# A nanobody against a TerB family protein

The target is a TerB family tellurite resistance protein from Bradymonadaceae, or possibly one domain of it.

Target sequence: MSIITALSNLFSGRSFSKISAEQEKAMIDALTYAMAVDREIAGDEQKELTSSLRHVKWEEEIPLESYVSESVARAKRISAQPGDAPDYLHQISERLGEDWLREETYYLAARIAASDRDIVSAEQLLLSNMVQAFELDNDTQARIADQLMRETDF

Starting nanobody: QVQLQESGGGLVQPGGSLRLSCAASGRISSSDNMSWFRQAPGKEREFVATAYGKGGPTFYADSVQGRFTVSRDNAKNTVYLQMNSLKPEDTAVYYCAIGGILGGGGIPHYWGQGTQVTVSS

Modelled complex:
């Protein structure tokens, strides 16, 4: 399953007027990091991520495409130094700011991690670090896991 | 293990109001999202509104924003949908649902049987 399908589900037919520009940036940073742990960010995936986000209000002077590119570069740097991941994800969690948005962001990251059917140690560590940084309780984790199993047959 | 019972549907004139209720019983967590969906004849089931768990925000489909209000009473495990300024296009079976997450297409795990809302002159 492509990242584009998951993002289209999130943004299609819904108002995101409740998300600030800083929260949108934090979501982008979480998603690009999940993509970088997979170690293959295709140019088409980066373009489709940008296109999917055009339905979200982007009020910054820096083009969205430029922010996504910078976010990918940061994500690759952190992925190469896994000891930095907890602090990076903690800062993302603070910028998300709200539990509901942390839950949605974790879901998307977990969907990315599950999309290639080969869950490696780096993806498991990513999800564990996100659970801790995003302060997700057991009920929330179970709800998200159940949703993913219904969508991916696992 | 979760049972959902909708009520409050009926026939109403355009511009009128209805309040739907959905009582949930069984294994319910305060973290569960409670949502309303609707399905008109010949159309796919569509999202209407959700009340996020743990006192989180509410979300609405663009077609009902400003006219419908979702709320929940966690002590009674009940979600409500106040529908104002009803239009013929709102005619549908309205379903209560528990679970799901917006990024996953908002497909809840548990569904009620639905209640008919008909808006006609």
């Amino acid at each position: 399953m492509s990242i584009i399908t998951a993002l289209s589900n999130l943004f299609s037919g819904r108002s995101f007027s409740k998300i600030s520009a800083e929260q949108e940036k934090a979501m982008i940073d979480a998603l690009t990091y999940a993509m970088a742990v997979d170690r293959e960010i295709a140019g088409d995936e980066q373009k489709e991520l940008t296109s999917s986000l055009r339905h979200v209000k982007w009020e910054e002077e820096i083009p969205l495409e430029s922010y996504v590119s910078e976010s990918v570069a940061r994500a690759k740097r952190i992925s190469a130094q896994p000891g930095d991941a907890p602090d990076y994800l903690h800062q993302i969690s603070e910028r998300l700011g709200e539990d509901w948005l942390r839950e949605e962001t974790y879901y998307l990251a977990a969907r990315i991690a599950a999309s290639d059917r080969d869950i490696v140690s780096a993806e498991q560590l990513l999800l564990s670090n996100m659970v801790q940084a995003f302060e997700l309780d057991n009920d929330t984790q179970a709800r998200i896991a159940d949703q993913l199993m219904r969508e991916t047959d696992f | 293990q979760v049972q959902l019972q909708e009520s409050g549907g009926g026939l109403v004139q355009p511009g009128g109001s209805l309040r739907l209720s959905c009582a949930a019983s069984g294994r319910i967590s305060s973290s569960d999202n409670m949502s309303w969906f609707r399905q008109a004849p010949g159309k796919e089931r569509e999202f209407v509104a959700t009340a996020y768990g743990k006192g989180g925000p509410t979300f609405y489909a663009d077609s009902v924003q400003g006219r419908f209000t979702v709320s929940r009473d966690n002590a009674k495990n009940t979600v409500y949908l106040q529908m104002n300024s009803l239009k013929p296009e709102d005619t549908a079976v309205y379903y209560c649902a528990i679970g799901g997450i917006l990024g996953g297409g908002g497909i809840p795990h548990y569904w009620g049987q639905g209640t008919q809302v008909t808006v006609s002159s």

The site centers on two helical stretches of the target, one bearing Trp100, Glu104 and Tyr107, the other Arg143, Ile144, Gln147 and Arg150. The binder's CDR2 covers Trp100, CDR1 meets the second stretch, and CDR3 spans both. Numbering is sequential along each chain and follows no antibody scheme.

Every structure and effect described here is predicted, and none is measured. Each variant is built on, and compared with, the best design so far, called the current lead.

## 1. L102F

Binder Leu102, in CDR3, rests against the target's Glu104 and hydrogen-bonds to it through the backbone. If the binder takes on L102F, its engagement with the target will likely be preserved. Phe102 keeps the hydrogen bond and reaches target Ala6, Tyr107 and Leu108, but this nonpolar contact brings no evident advantage. The starting design remains the lead.

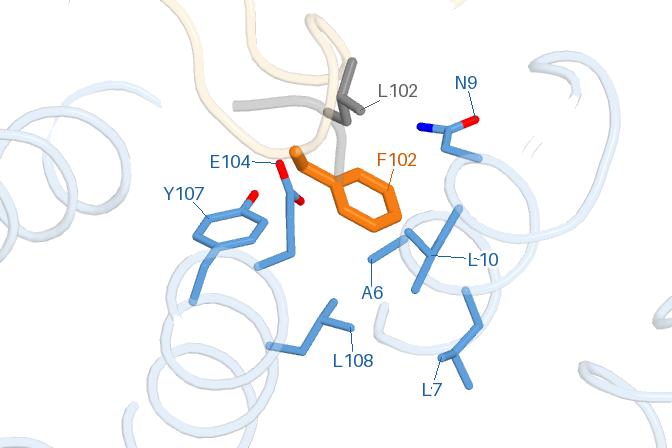
L102F near target Ala6, Glu104, Tyr107 and Leu108, with the old side chain in gray, the new one in orange and target residues in blue. These views use one predicted model apiece and draw its polar contacts as dashes; the text counts only contacts that most of the models share.

## 2. D32N and I101Y

Binder Asp32, in CDR1, only grazes target Arg143, while Ile101, in CDR3, lies against Glu104, Tyr107, Ile144 and Gln147. With D32N and I101Y introduced, predicted affinity rises, and this variant becomes the current lead.

Asn32 remains marginal. Tyr101 keeps the isoleucine's partners and adds packing and a hydrogen bond with target Glu103, while the binder's Gly104 backbone bonds to Arg111. A ring with a polar tip suits such mixed surroundings, although this variant cannot divide the credit between the mutations.

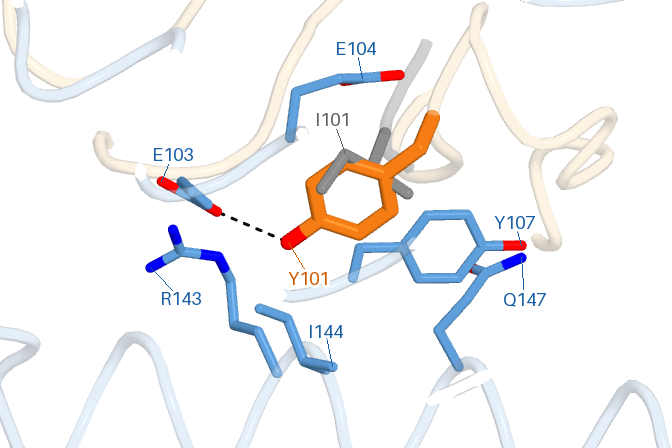
I101Y among target Glu103, Glu104, Tyr107, Ile144 and Gln147.

## 3. I107L

The binder's Ile107, in CDR3, skims target Gln147 and Glu151. The predicted affinity of the I107L variant comes out even with the current lead. Leu107 makes a backbone hydrogen bond to Gln147, while binder Phe59 loses contact with target Phe16. Side-chain branching seems to matter little here, and Ile107 stays.

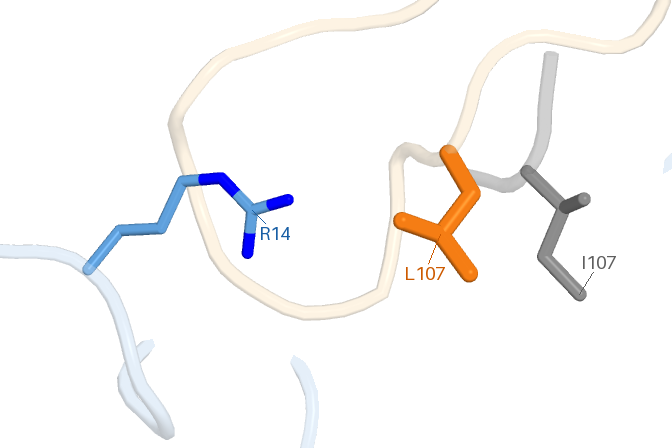
I107L, shown with target Arg14.

## 4. P57L

Binder Pro57, in CDR2, sits against target Trp100. Modelled binding after P57L remains comparable. Leu57 holds the same contact, and binder Leu102 also reaches Trp100, though Phe59 again leaves Phe16. Either aliphatic residue can apparently cover the indole ring, and the lead keeps proline.

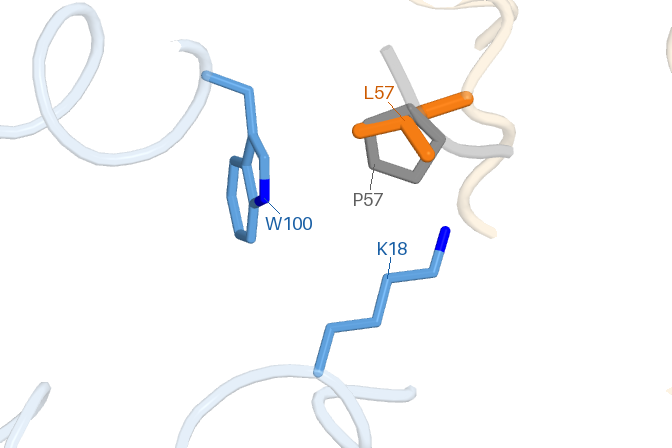
P57L beside target Lys18 and Trp100.

## 5. H109D

Binder His109, late in CDR3, leans on target Arg150. Under H109D, computed affinity goes down, and the mutation is dropped.

Asp109 keeps that contact and adds a salt bridge. Elsewhere, binder Tyr101 gains a hydrogen bond to Arg143 but loses Gln147, Leu102 leaves Phe16, and the Gly104 backbone releases Arg111. The new charge pair probably cannot repay this disturbance along the loop.

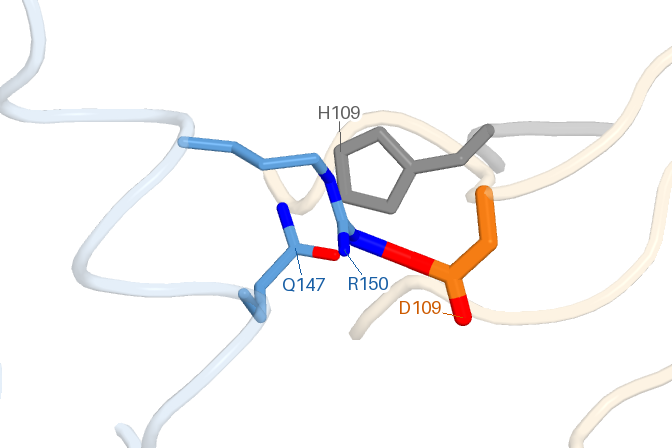
H109D with target Gln147 and Arg150.

## 6. G103A and H109D

Binder Gly103, in CDR3, offers a backbone hydrogen bond to target Glu104, and His109 contacts Arg150. Applied together, G103A and H109D are predicted to be detrimental to binding, so neither is kept.

Ala103 retains the backbone bond and touches target Leu10 and Leu108. Asp109 again pairs with Arg150, and the Tyr101 contact with Gln147 and the Gly104 bond to Arg111 again disappear. Since H109D is unfavorable alone, it may explain the decline, leaving alanine's own effect uncertain.

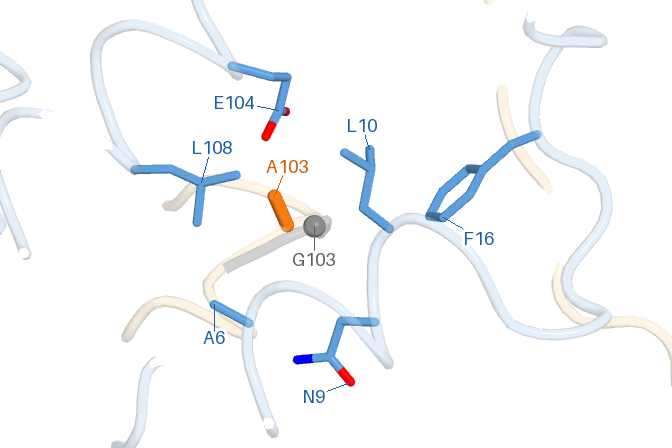
G103A near target Leu10, Glu104 and Leu108.

## 7. G103L

Binder Gly103 has no side chain to accompany its backbone bond to target Glu104. If the binder takes on G103L, its engagement with the target will likely be enhanced. This variant becomes the current lead.

Leu103 keeps the bond and nestles among target Gly13, Ile19, Met27, Trp100 and Glu104. The binder's Tyr52 side chain and Gly104 backbone also gain contacts with Glu104. Leucine probably fills a largely nonpolar space that glycine leaves empty.

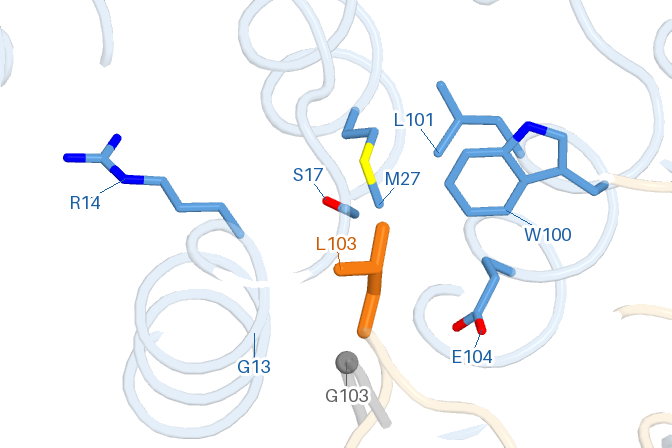
G103L among target Gly13, Met27, Trp100 and Glu104.

## 8. G106A

Binder Gly106, in CDR3, brushes target Tyr107, Gln147 and Glu151. With G106A introduced, predicted affinity holds steady. The added methyl group settles against Tyr107 and Gln147, so it evidently fits, but may bury too little surface to matter. Glycine is retained.

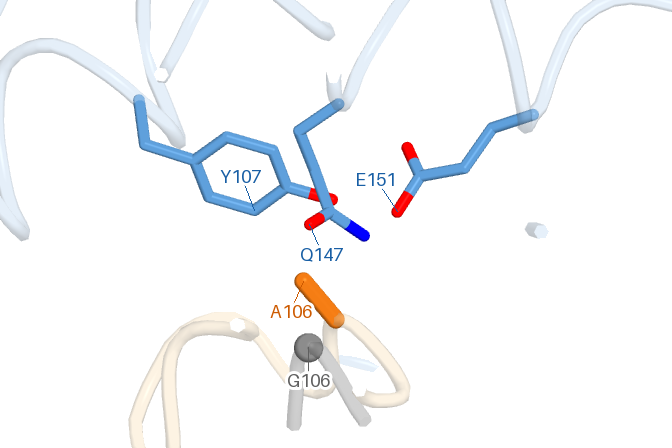
G106A with target Tyr107, Gln147 and Glu151.

## 9. K54R

Binder Lys54, in CDR2, forms a salt bridge with target Asp137 and a hydrogen bond with Thr140, close to the similarly charged Arg143. The computed affinity of the K54R variant comes out level with the current lead. Arg54 keeps the salt bridge but not the Thr140 bond. Its unchanged charge presumably preserves the balance of attraction and repulsion, and lysine stays.

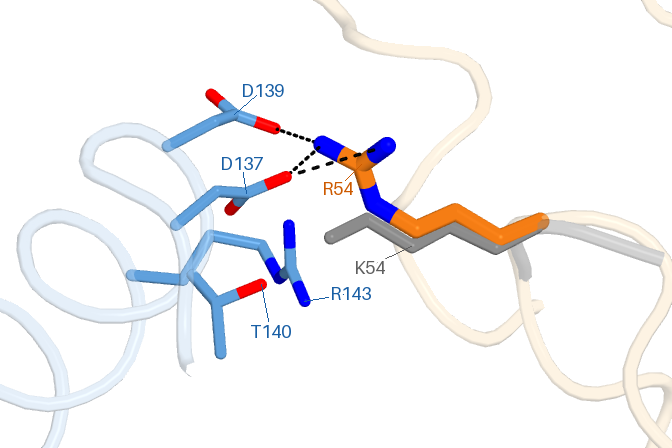
K54R near target Asp137, Thr140 and Arg143.

## 10. G106L

Binder Gly106 has only faint contact with target Tyr107, Gln147 and Glu151. Predicted binding after G106L deteriorates, and the lead is unchanged.

Leu106 finds no lasting partner, and the binder shifts on the target. Despite some new contacts, binder Leu103 loses Trp100, and the Gly104 backbone loses its bonds to Glu104 and Arg111. The position seems to have room for a methyl group but not for leucine.

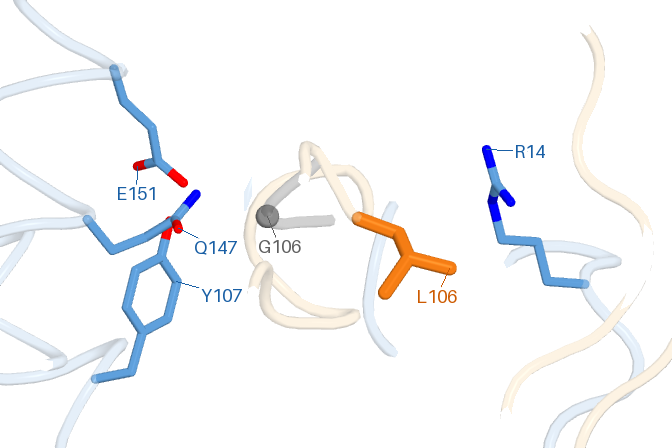
G106L with target Arg14, Tyr107, Gln147 and Glu151.

## 11. Y52H

Binder Tyr52, in CDR2, lies against target Trp100 and Glu104 and hydrogen-bonds to the latter. Under Y52H, modelled affinity holds steady. His52 reproduces these contacts, suggesting that either polar aromatic ring can do the job. The lead keeps tyrosine.

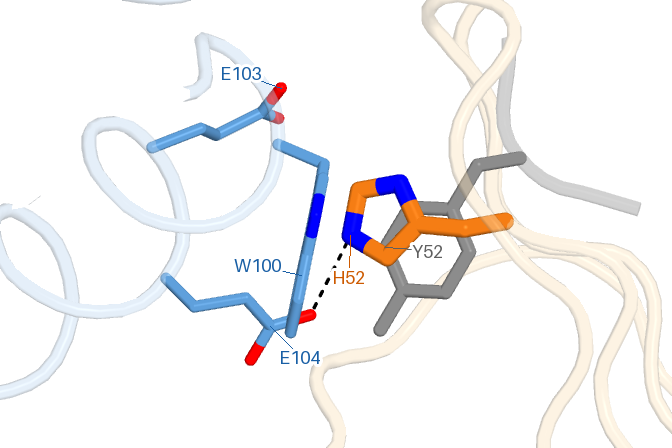
Y52H beside target Trp100, Glu103 and Glu104.

## 12. G104M

The backbone of binder Gly104, in CDR3, hydrogen-bonds to target Asn9, Glu104 and Arg111. Applied to this binder, G104M is predicted to be neutral for binding and is not adopted.

Met104 lies against target Met27, Glu104, Tyr107 and Leu108. It keeps the Glu104 bond but gives up those to Asn9 and Arg111, and neighboring Leu103 loses its backbone bond to Glu104. Added packing and lost hydrogen bonds may roughly cancel.

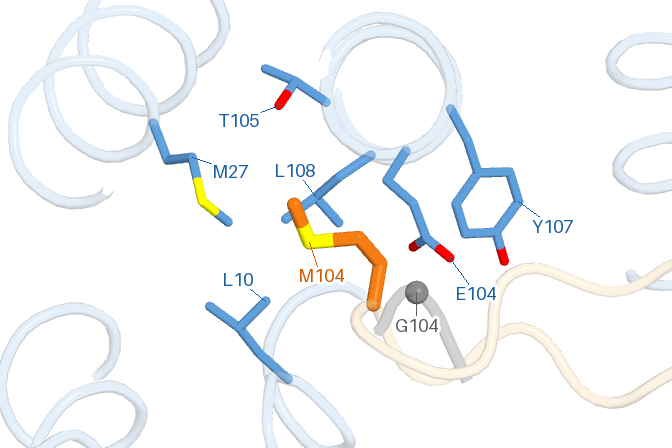
G104M among target Met27, Glu104, Tyr107 and Leu108.

## 13. P57F

Binder Pro57 rests on target Trp100. If the binder takes on P57F, its engagement with the target will likely be impaired. Phe57 still meets Trp100, so the contacts do not explain the loss. Since leucine is tolerated, the larger, rigid ring may simply fit less well. Proline stays.

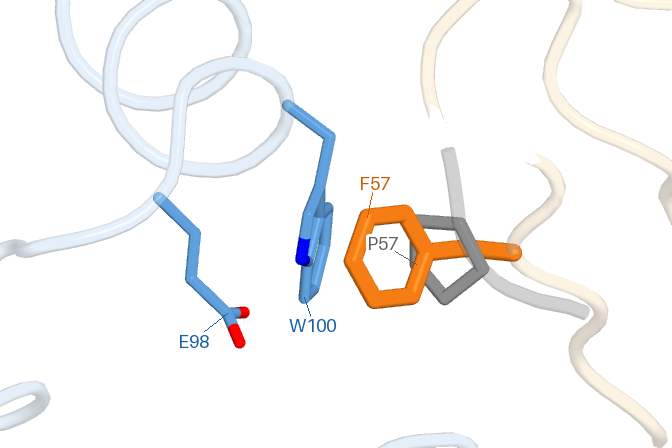
P57F near target Glu98 and Trp100.

## 14. L102H

In the current lead, binder Leu102 touches target Phe16 and bonds to Glu104 through its backbone. With L102H introduced, predicted affinity rises, and this variant takes over as the lead.

His102 itself only grazes Glu104, and the new contacts appear elsewhere. Binder Lys54 trades its salt bridge with Asp137 for one with Glu103 and lies against Asp99, while the Gly100 backbone bonds to Gln147. The benefit may be indirect, with histidine letting the loops settle differently.

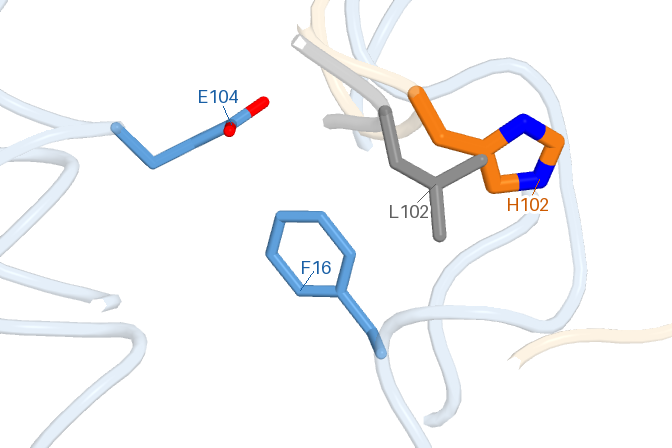
L102H with target Phe16 and Glu104.

## 15. G100T

Binder Gly100, in CDR3, makes a backbone hydrogen bond to target Gln147. The predicted affinity of the G100T variant comes out far behind the current lead, so glycine stays.

Thr100 holds no stable contact with the target. Binder Tyr101 also loses Gln147, and Lys54 leaves Asp99. A β-branched residue may crowd the loop or disfavor a backbone shape that glycine adopts easily.

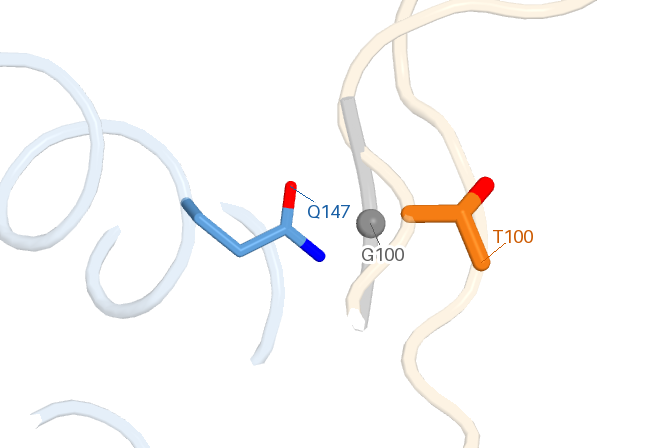
G100T near target Gln147.

## 16. Y101I

Binder Tyr101 hydrogen-bonds to target Glu103 and lies among Glu103, Glu104, Tyr107, Ile144 and Gln147. Modelled binding after Y101I, which restores the starting residue, deteriorates sharply, and the reversal is discarded.

Ile101 now merely skims Glu104, although it reaches both helical stretches in the starting design. This variant isolates the value of tyrosine in the current lead, and suggests that the altered loop depends on its reach.

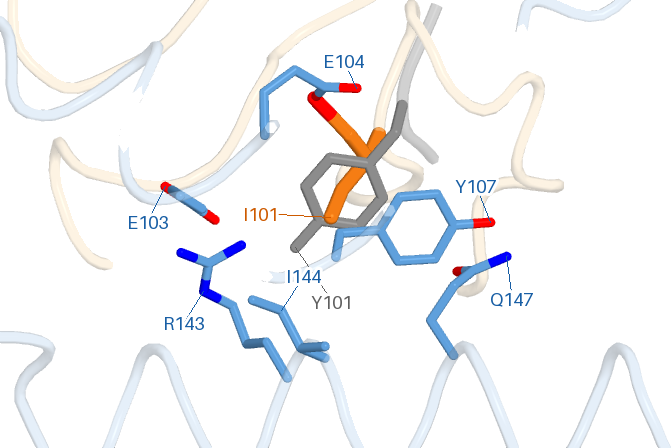
Y101I among target Glu103, Glu104, Tyr107, Ile144 and Gln147.

## 17. Y101N

Binder Tyr101 spans the site from target Glu103 to Ile144 and Gln147. Under Y101N, computed affinity goes down steeply, and tyrosine is kept.

Asn101 touches Glu104 and Tyr107 but misses Glu103, Ile144 and Gln147. Binder Leu103 also loses a backbone-to-backbone hydrogen bond with target Phe11. With isoleucine and asparagine both falling short, the position appears to need tyrosine's size, perhaps together with its hydroxyl group.

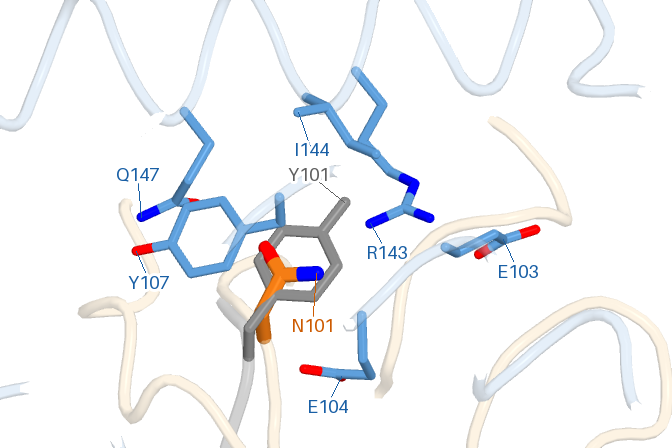
Y101N among target Glu103, Glu104, Tyr107, Ile144 and Gln147.

## What this target wants from a binder

The best design overall is variant 14, which carries D32N, I101Y, L102H and G103L. It is predicted to bind far better than the starting nanobody, through a confidently modelled interface.

Final sequence: QVQLQESGGGLVQPGGSLRLSCAASGRISSSNNMSWFRQAPGKEREFVATAYGKGGPTFYADSVQGRFTVSRDNAKNTVYLQMNSLKPEDTAVYYCAIGGYHLGGGIPHYWGQGTQVTVSS

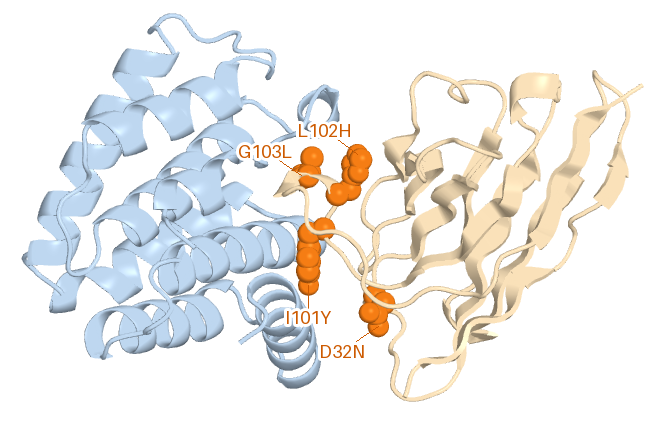
The final complex, with the target in pale blue, the binder in pale orange and side chains that differ from the start as orange spheres.

The predictions favor a CDR3 anchored at binder positions 101 and 103. Tyrosine at 101 bridges the helical stretches and hydrogen-bonds to target Glu103. Leucine at 103 finally sits against Phe16, Trp100 and Glu104, with backbone bonds to Phe11 and Glu104. Between them, histidine is preferred to leucine at 102, probably for indirect reasons. The contribution of Asn32 is never isolated.

Around these anchors, the models favor glycine at binder position 100, glycine or alanine at 106, and histidine at 109 against target Arg150. Position 104 accepts glycine or methionine. In CDR2, tyrosine or histidine at 52 and proline or leucine at 57 cover target Trp100, while either lysine or arginine serves at 54.

The predictions argue against isoleucine or asparagine at 101, threonine at 100, leucine at 106, phenylalanine at 57 and aspartate at 109. An added salt bridge or bulkier side chain is not expected to help when it costs CDR3 its existing contacts with the target.